Side-chain replacements in a nanobody against a Xylariales NAD(P)-binding domain-containing protein

The target was an NAD(P)-binding domain-containing protein from Xylariales, possibly a single domain of it: MSSANTKKTIAFLGASGGVGLAALSRALAAGHTCIALCRTPSKLTDRFPAAKHPNLTVIQGNAHDASAVARCLLGRERPADTVVSSIGGAFQFSRMTIDDPQVCQKGMAALLEAIAKLRREYYDDGGLTEAQRWRPRIVVVSTCGISKAGRDFPLATLPIYKFMLKVPHVDKVEMERLLVGGAGEKEAYGYTYSIVRPSLLNDDAQPERRIRVGVDDKPPVGYAISRDDTGRWIFENLLDRESKDGYENKIVTITW

The starting nanobody, numbered sequentially rather than by an antibody scheme, was: QVQLVESGGGSVQAGGSLRLSCAASGTTSRIKVLGWFRQAPGKEREGVAALNPKLDDTYYADSVKGRFTVSLDNAKNTVYLQMNSLKPEDTALYYCAATFRPSGPSLDPELYDYWGQGTQVTVSA

A model of the two together, with the target as the first chain:
């Protein structure tokens, strides 16, 4: 009830399907201003016609192009409070067609470059206090299976993680390293983050099923979670709430 | 502190063209977004076209897409609205607007802080 009165401006990268789409659809329904970057705008405008979704803006562009990302972050009213990046987060193993084994780290590099450019060119003019400077939150969809705090996947799935996920996991590790290194404790980086690590993603939504959550060094172990449940969790816990939700600059592992 | 002065309005037959000009003076280097708005008699003011020149990004109302083009001449601090294939429904008082707020091109008049006095465009059938 009270969250319906706190509108945010949310940018979405990689939201034409999967986890990103599940989060986007809920943010739209809740009345948030949403700006989505999409190579093929019809993938979103066909689902969310403008007549019914005046709070959606779709920007055509590539998420590896920092200029396109910058246009998405500025939106049409005010710069995004939060950006949800689900580039490669919905990657399905059964369709292993990897054109770019660095798809996630290139997406993160472009996002960080865009933020730095905008802060330098638009928000570093000498007239703004630090409290007035734009400092977005980056919510990124990563993966379990890369935790250094212990095993965060069932032993029965070890062949999947070791054999099929090796290349995507290296990419996700580098993506997270860029993000965490850039966020540092210094204002020079100019953002906060929340890293969401779901277990193996499927398409069998189970809204009544409990989602187990672990922060930083206490990941729960589970087999799977649906893309819809993951997107719903992101929306409810990271997008439709105050920024002081306990997940700022945290790694959050979620599973059934 | 920005002053905006529109010119180039007038009367034209349907299917004709006009080019509106908006000369900006004052602290023009701080302008982030420039916009064109219009108000027909008995209607609310509506956004027509907007430009974020630093990102080379433009945005148009659906009703004018493909017919109107917004551009900026930095040397003259003048924004233009080229209006082609004019229709009687385009008859309105046209306003130029500017804002210092960081944003993409916006058709929301509440985001603009500086406004011109307007120039009349009349399109006869």
């Amino acid at each position: 009830m009270s969250s319906a009165n706190t509108k945010k401006t949310i940018a979405f990268l990689g939201a034409s399907g999967g986890v990103g789409l599940a989060a986007l659809s809920r943010a739209l329904a809740a009345g948030h201003t949403c700006i989505a970057l999409c190579r093929t705008p019809s993938k979103l405008t066909d689902r969310f016609p403008a007549a019914k979704h005046p709070n959606l803006t779709v920007i055509q562009g590539n998420a590896h192009d920092a200029s396109a990302v910058a246009r998405c972050l500025l939106g049409r009213e005010r710069p995004a409070d939060t950006v949800v990046s689900s580039i490669g987060g919905a990657f399905q193993f059964s369709r292993m067609t990897i054109d770019d084994p660095q798809v996630c780290q290139k997406g993160m590099a472009a996002l960080l470059e865009a933020i730095a450019k905008l802060r330098r060119e638009y928000y570093d003019d000498g007239g703004l206090t630090e409290a007035q400077r734009w400092r977005p939150r980056i919510v990124v969809v990563s993966t379990c299976g890369i935790s250094k705090a212990g095993r965060d996947f069932p032993l029965a799935t070890l062949p999947i993680y070791k054999f099929m996920l090796k290349v995507p996991h290296v990419d996700k590790v580098e993506m997270e390293r860029l993000l965490v290194g850039g966020a540092g404790e210094k204002e020079a980086y100019g953002y906060t983050y929340s890293i969401v690590r779901p277990s193996l993603l499927n398409d069998d939504a189970q809204p009544e099923r409990r989602i187990r959550v672990g922060v930083d060094d206490k990941p729960p172990v589970g087999y799977a979670i649906s893309r819809d449940d993951t997107g719903r969790w992101i929306f409810e816990n990271l997008l439709d709430r105050e920024s002081k939700d306990g997940y700022e600059n945290k790694i959050v592992t979620i599973t059934w | 502190q920005v002053q905006l002065v529109e010119s180039g309005g007038g009367s034209v037959q349907a299917g004709g063209s006009l080019r509106l000009s908006c000369a900006a003076s004052g602290t023009t280097s701080r302008i982030k977004v420039l916009g064109w708005f219009r108000q027909a008699p008995g209607k609310e003011r509506e956004g027509v076209a907007a430009l974020n020149p630093k990102l080379d990004d433009t945005y148009y109302a659906d009703s004018v897409k493909g017919r109107f083009t917004v551009s900026l001449d930095n040397a003259k601090n003048t924004v233009y609205l080229q209006m082609n294939s004019l229709k009687p429904e385009d008859t309105a008082l046209y306003y130029c607007a500017a804002t210092f707020r960081p944003s993409g091109p916006s058709l929301d008049p509440e985001l603009y802080d500086y406004w011109g006095q307007g120039t009349q465009v009349t399109v006869s059938a």

All structures and binding changes described here were predicted by computation, and none was measured.

Modelling the first mutant, Leu111His in the binder's CDR3, suggested poorer binding than the starting design. Leu111 had rested against target Glu77, whereas histidine hardly reached it. Although binder Leu55 picked up a contact with target Ala70, the imidazole was apparently a poor substitute for an aliphatic side chain.

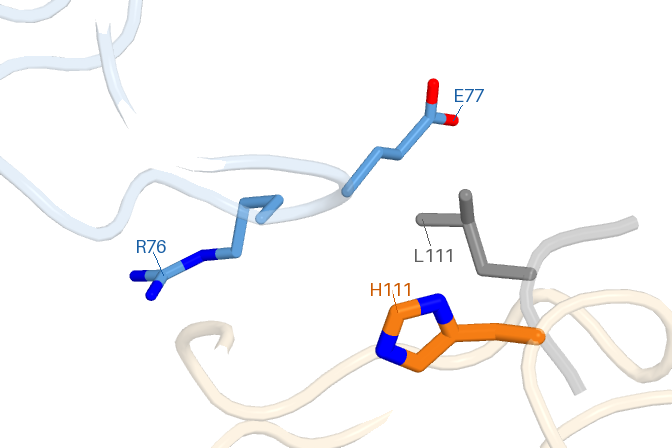
Leu111His beside target Arg76 and Glu77, with the old side chain in gray, the new one in orange and target residues in blue. The close-ups each come from a single predicted structure, whose polar contacts are dashed; the text counts only contacts that most of the models share.

Asp108Pro, also in CDR3, made the binder less sticky toward the target in the prediction. Asp108 sat near the like charge of target Glu77. Proline removed that pairing and only grazed Glu77, while binder Ser103 settled against the glutamate. Any electrostatic relief may have been outweighed by proline's constraint on the backbone.

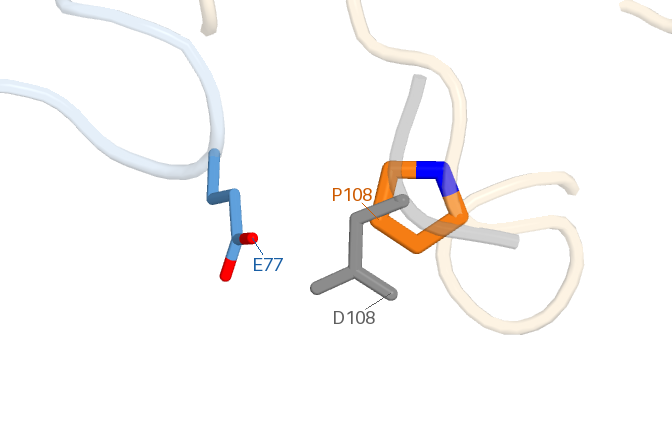
Asp108Pro beside target Glu77.

For the CDR3 mutant Ser103Arg + Pro105Gln, the computed result was a large loss of binding relative to the starting design. Ser103 had skimmed the target from Leu74 to Arg78, and Pro105 had lain against target Arg76. The mutant could not be placed reliably on the target, and the effects of the two replacements could not be separated.

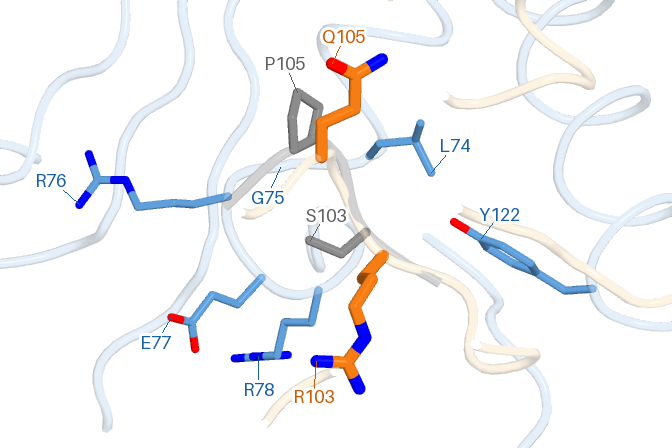
Ser103Arg + Pro105Gln with target Leu74 through Arg78 and Tyr122.

Leu111Glu probably impaired binding, according to the model. No dependable complex emerged, but the replacement would have put a carboxylate where leucine had met target Glu77, making repulsion plausible. Taken with the histidine result, this suggested a preference for a nonpolar side chain here. The starting design remained the best design so far.

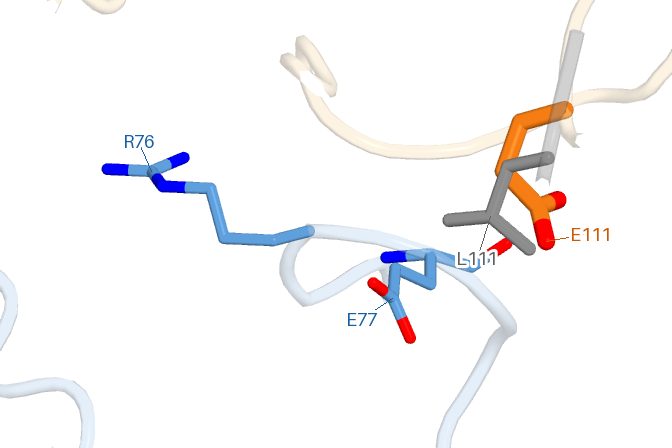
Leu111Glu beside target Arg76 and Glu77.

With Asp56Pro in CDR2, predicted binding improved. Asp56 had made no persistent contact, and proline only brushed target Arg71, so direct contacts explained little. Proline may have steadied the loop between binder Leu55 and Asp57, which both leaned on Arg71 in the starting design. The replacement was carried forward.

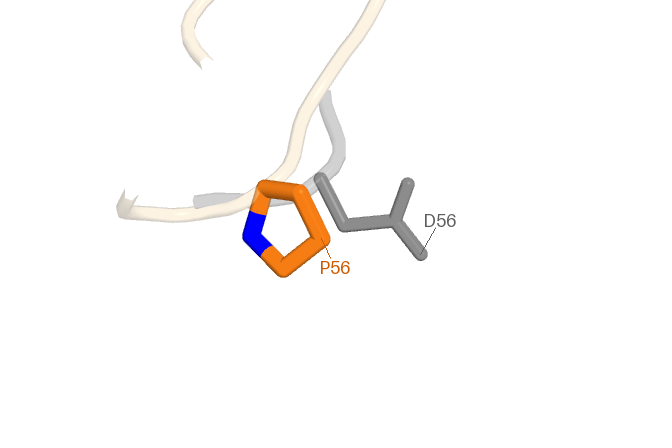
Asp56Pro, with no target residue near enough to be drawn.

Modelling Lys32Tyr in CDR1 suggested much poorer binding than the best design so far. Lysine had lain against target Tyr122, while tyrosine lost that contact and made only a glancing one with target Glu121. In this setting, the rigid ring seemed unable to take the place of the flexible chain, and lysine was kept.

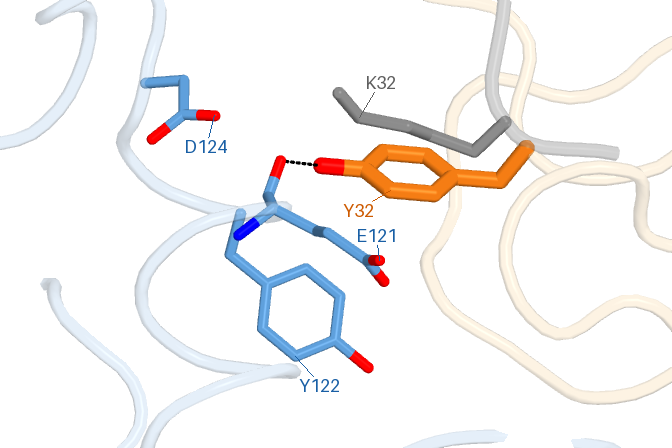
Lys32Tyr with target Glu121, Tyr122 and Asp124.

Asn52Leu in CDR2 left the binder far less sticky in the model. Asparagine had hydrogen-bonded to target Tyr122, which a leucine side chain cannot do, and Leu52 merely grazed Tyr122 and Leu74. The disturbance spread: binder Asp57 lost its salt bridge to target Arg76, binder Ser106 lost its hydrogen bond to the Arg76 backbone, and binder Leu55 traded target Leu74 for Lys117 and Tyr122. A new bond from binder Ser103 to the Arg76 backbone evidently did not compensate.

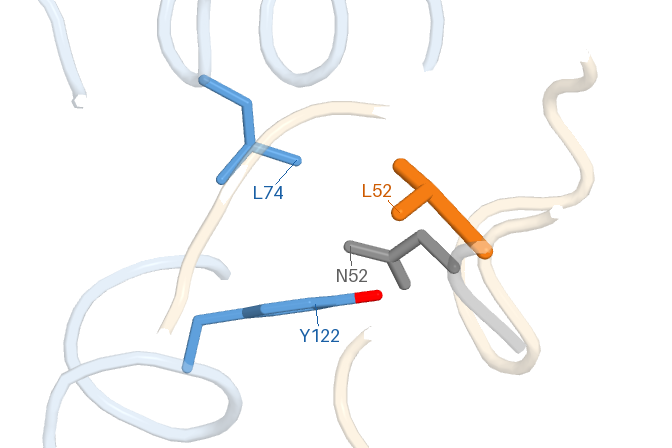
Asn52Leu with target Leu74 and Tyr122.

For Asn52Leu + Tyr112Phe, the prediction was a large loss against the best design so far. Binder Tyr112, in CDR3, had had no lasting contact with the target, and the mutant found no convincing binding mode. Asn52Leu alone had been enough for a large loss, and removing the Tyr112 hydroxyl did not rescue it.

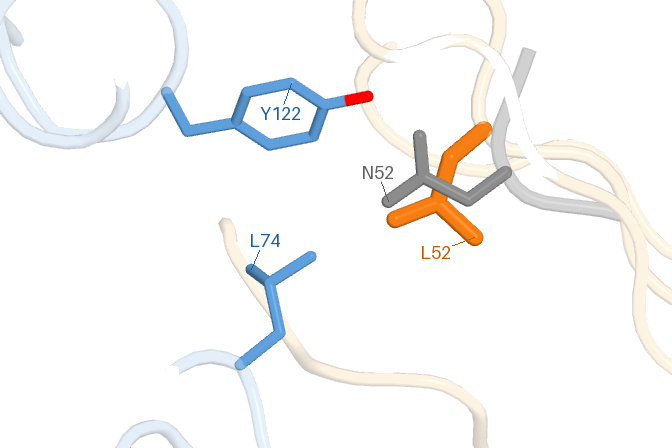
The Asn52Leu replacement of the double mutant, with target Leu74 and Tyr122.

Pro102Leu in CDR3 probably improved binding, by the model's account. Proline had sat against target Tyr122 and Tyr123. Leucine kept Tyr122 and reached Leu74 and Pro79, a hydrophobic patch that presumably suited its longer, branched side chain. Elsewhere, binder Arg30 formed a salt bridge with target Asp125, the binder's Lys54 backbone hydrogen-bonded to target Lys117, and binder Ser103 bonded to the backbone of target Glu77. The backbone bond between binder Gly104 and target Gly75 was lost. Leu102 was carried forward with Pro56.

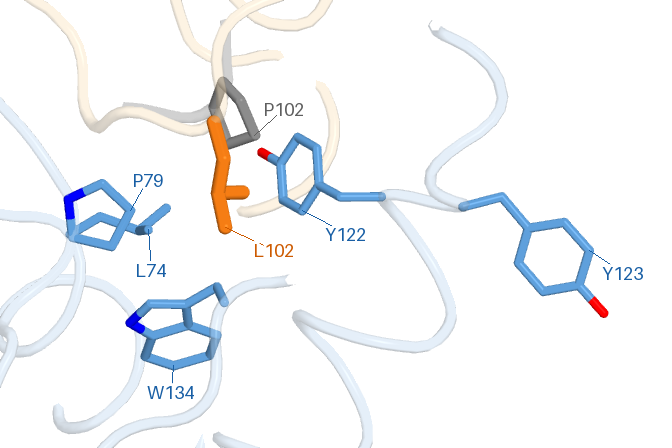
Pro102Leu among target Leu74, Pro79, Tyr122, Tyr123 and Trp134.

With Asn52Tyr, computed binding worsened greatly, and no trustworthy complex was obtained. By then Asn52 only brushed target Leu74, so the loss of its earlier hydrogen bond could not be the explanation. Since leucine had also fared badly, this CDR2 position may need a compact polar residue.

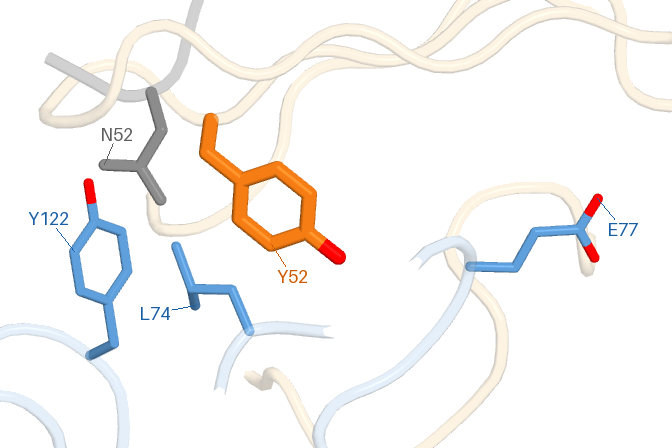
Asn52Tyr with target Leu74, Glu77 and Tyr122.

Modelling Ser106Arg in CDR3 pointed to much poorer binding. Serine had hydrogen-bonded to the backbone of target Arg76, and the mutant had no well-defined position on the target. A long, charged side chain probably could not fit where a small hydroxyl had approached the main chain.

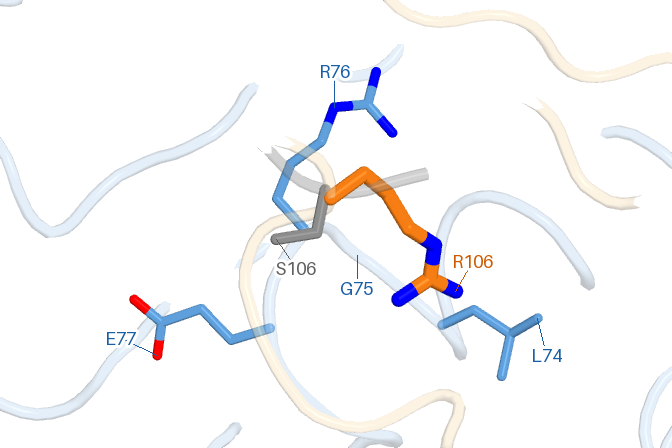
Ser106Arg laid onto the earlier design's pose, with target Leu74 through Glu77.

Lys32Tyr + Leu55Val, spanning CDR1 and CDR2, made the binder stickier in the prediction. Lys32 had by then been only skimming target Tyr123 and Asp125, and the new tyrosine settled against Tyr122. Leu55 had pressed on target Ala70, Arg71 and Leu74, whereas the shorter valine lightly touched these along with Ser67, Lys117 and Leu118. The backbone of binder Phe100 gained a hydrogen bond to target Tyr122, and binder Arg30 lost its salt bridge.

Lys32Tyr alone had fared badly earlier, so context seemed to matter. Val55, the intervening Leu102 or both may have helped accommodate the ring, but neither new replacement could be credited separately. Both were carried forward.

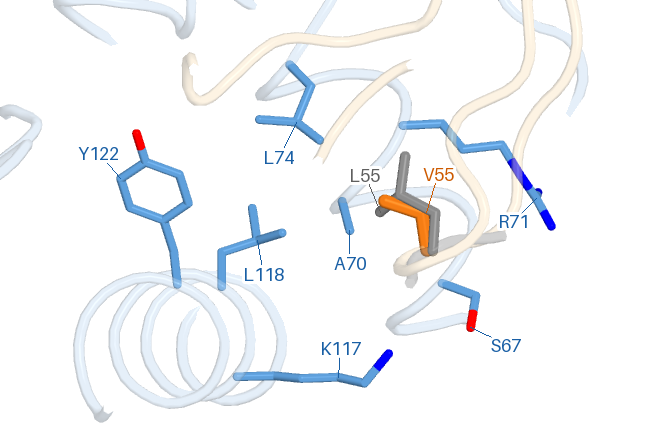
Leu55Val with target Ser67, Ala70, Arg71, Leu74, Lys117, Leu118 and Tyr122.

For Gly104Asp in CDR3, the computed outcome was a large loss relative to this new best design so far. Glycine had made a backbone-to-backbone hydrogen bond with target Leu74, and the mutant could not be placed with any certainty. So close an approach may leave no room for a side chain, particularly an acidic one near target Glu77.

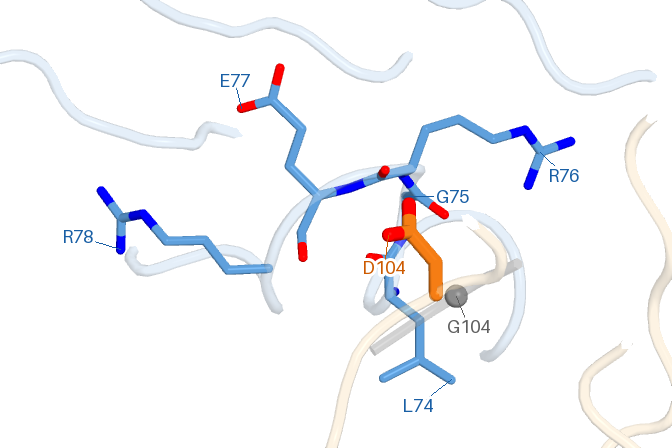
Gly104Asp laid onto the earlier design's pose, with target Leu74 through Arg78.

Val55Tyr in CDR2 probably impaired binding, as modelled. Where valine had made only light contacts, tyrosine pressed against target Ser67, Ala70, Arg71, Leu74, Leu118 and Glu121, and hydrogen-bonded to Glu121. However, binder Tyr32 left target Tyr122 for Leu74 and Glu121, and binder Phe100 lost its bond to Tyr122. Filling this space apparently cost a more valuable hold on Tyr122, and valine stayed.

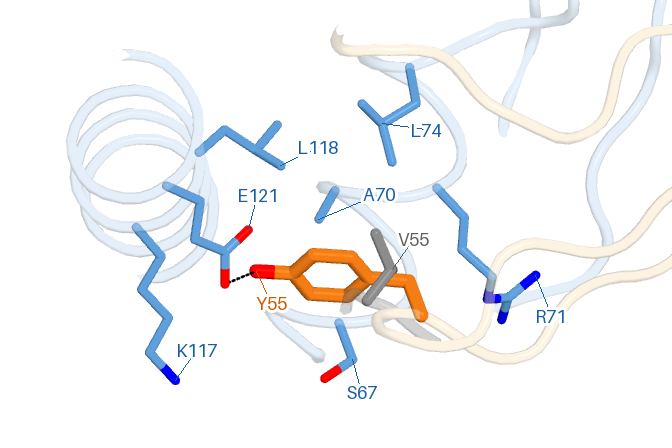
Val55Tyr with target Ser67, Ala70, Arg71, Leu74, Lys117, Leu118 and Glu121.

With Lys54Thr in CDR2, predicted binding fell sharply. Lysine had only grazed target Lys117 and Glu121, while threonine lay against Glu121 and bonded to Lys117 through its backbone. Binder Arg30 regained its salt bridge to target Asp125, and the binder's Val55 backbone bonded to target Ser67, but the bond from binder Phe100 to target Tyr122 disappeared. These contacts did not readily explain so large a drop, though removing a positive charge near Glu121 may have contributed.

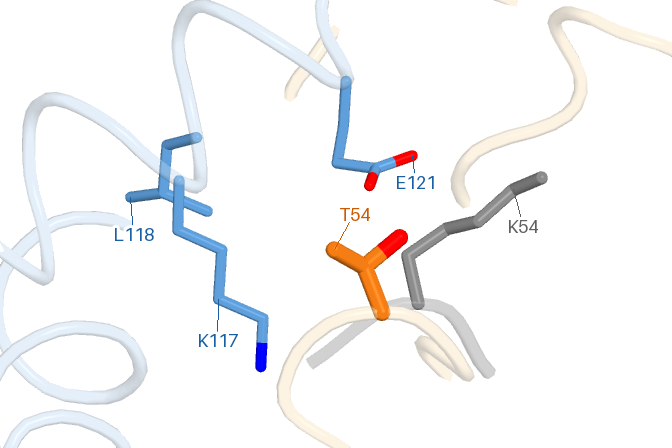
Lys54Thr with target Lys117, Leu118 and Glu121.

Modelling Pro105Gln on its own suggested much poorer binding than the best design so far. Proline had been in only faint contact with target Gly75 and Arg76, yet the mutant gave no reliable complex. The ring may have served mainly to shape CDR3 between Gly104 and Ser106, both of which bonded to the target backbone.

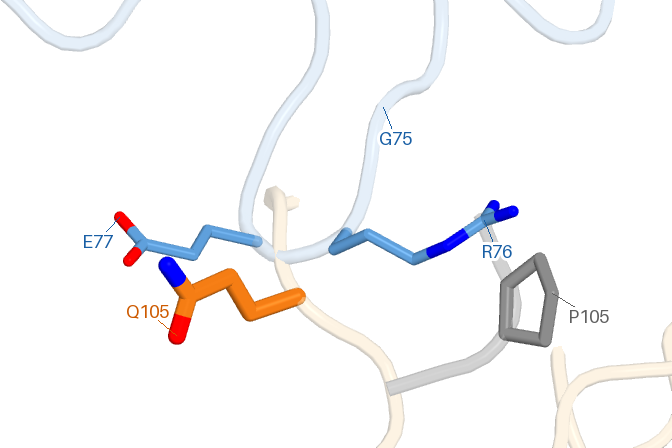
Pro105Gln laid onto the earlier design's pose, with target Gly75, Arg76 and Glu77.

The best design overall carried Lys32Tyr + Leu55Val + Asp56Pro + Pro102Leu. It had a confidently modelled interface and was predicted to bind far better than the starting nanobody. Its sequence was: QVQLVESGGGSVQAGGSLRLSCAASGTTSRIYVLGWFRQAPGKEREGVAALNPKVPDTYYADSVKGRFTVSLDNAKNTVYLQMNSLKPEDTALYYCAATFRLSGPSLDPELYDYWGQGTQVTVSA

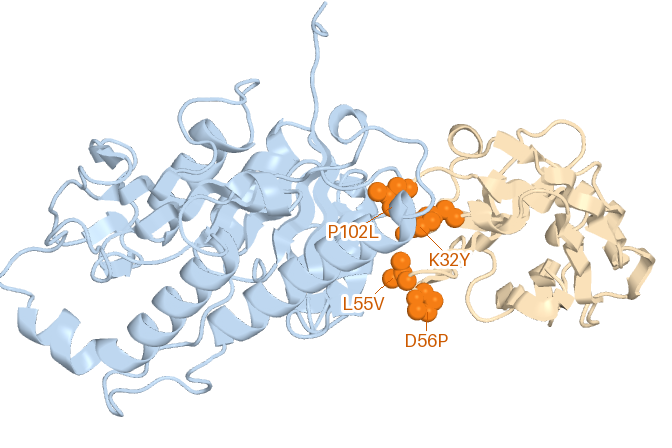
The final complex, with the target in pale blue, the binder in pale orange and the side chains that differ from the start as orange spheres.

The predictions favored a binder that held both target Tyr122 and the stretch from Leu74 to Pro79. A branched hydrophobic residue at binder position 102 linked the two, with leucine contacting target Leu74, Pro79, Tyr122 and Trp134. Tyr122 also made hydrogen bonds with the backbones of binder Phe100 and Leu102 and met the ring of binder Tyr32, which was favored only in the company of Val55 and Leu102.

Along the target backbone, the predictions favored small CDR3 residues: Ser103 bonded to Glu77, Gly104 to Leu74 and Ser106 to Arg76, with Pro105 retained among them and nonpolar Leu111 against Glu77. In CDR2, they favored a compact polar Asn52, lysine at 54 and a modest aliphatic side chain at 55. The Pro56 backbone bonded to target Arg71, while acidic Asp57 and aromatic Tyr59 held target Arg76.

The changes to avoid, on these predictions, were larger or charged side chains at binder positions 104 and 106, bulky ones at 52 and 55, polar ones at 111, threonine at 54, proline at 108 and loss of the proline at 105. Extra contacts elsewhere did not help when they came at the expense of those with target Tyr122.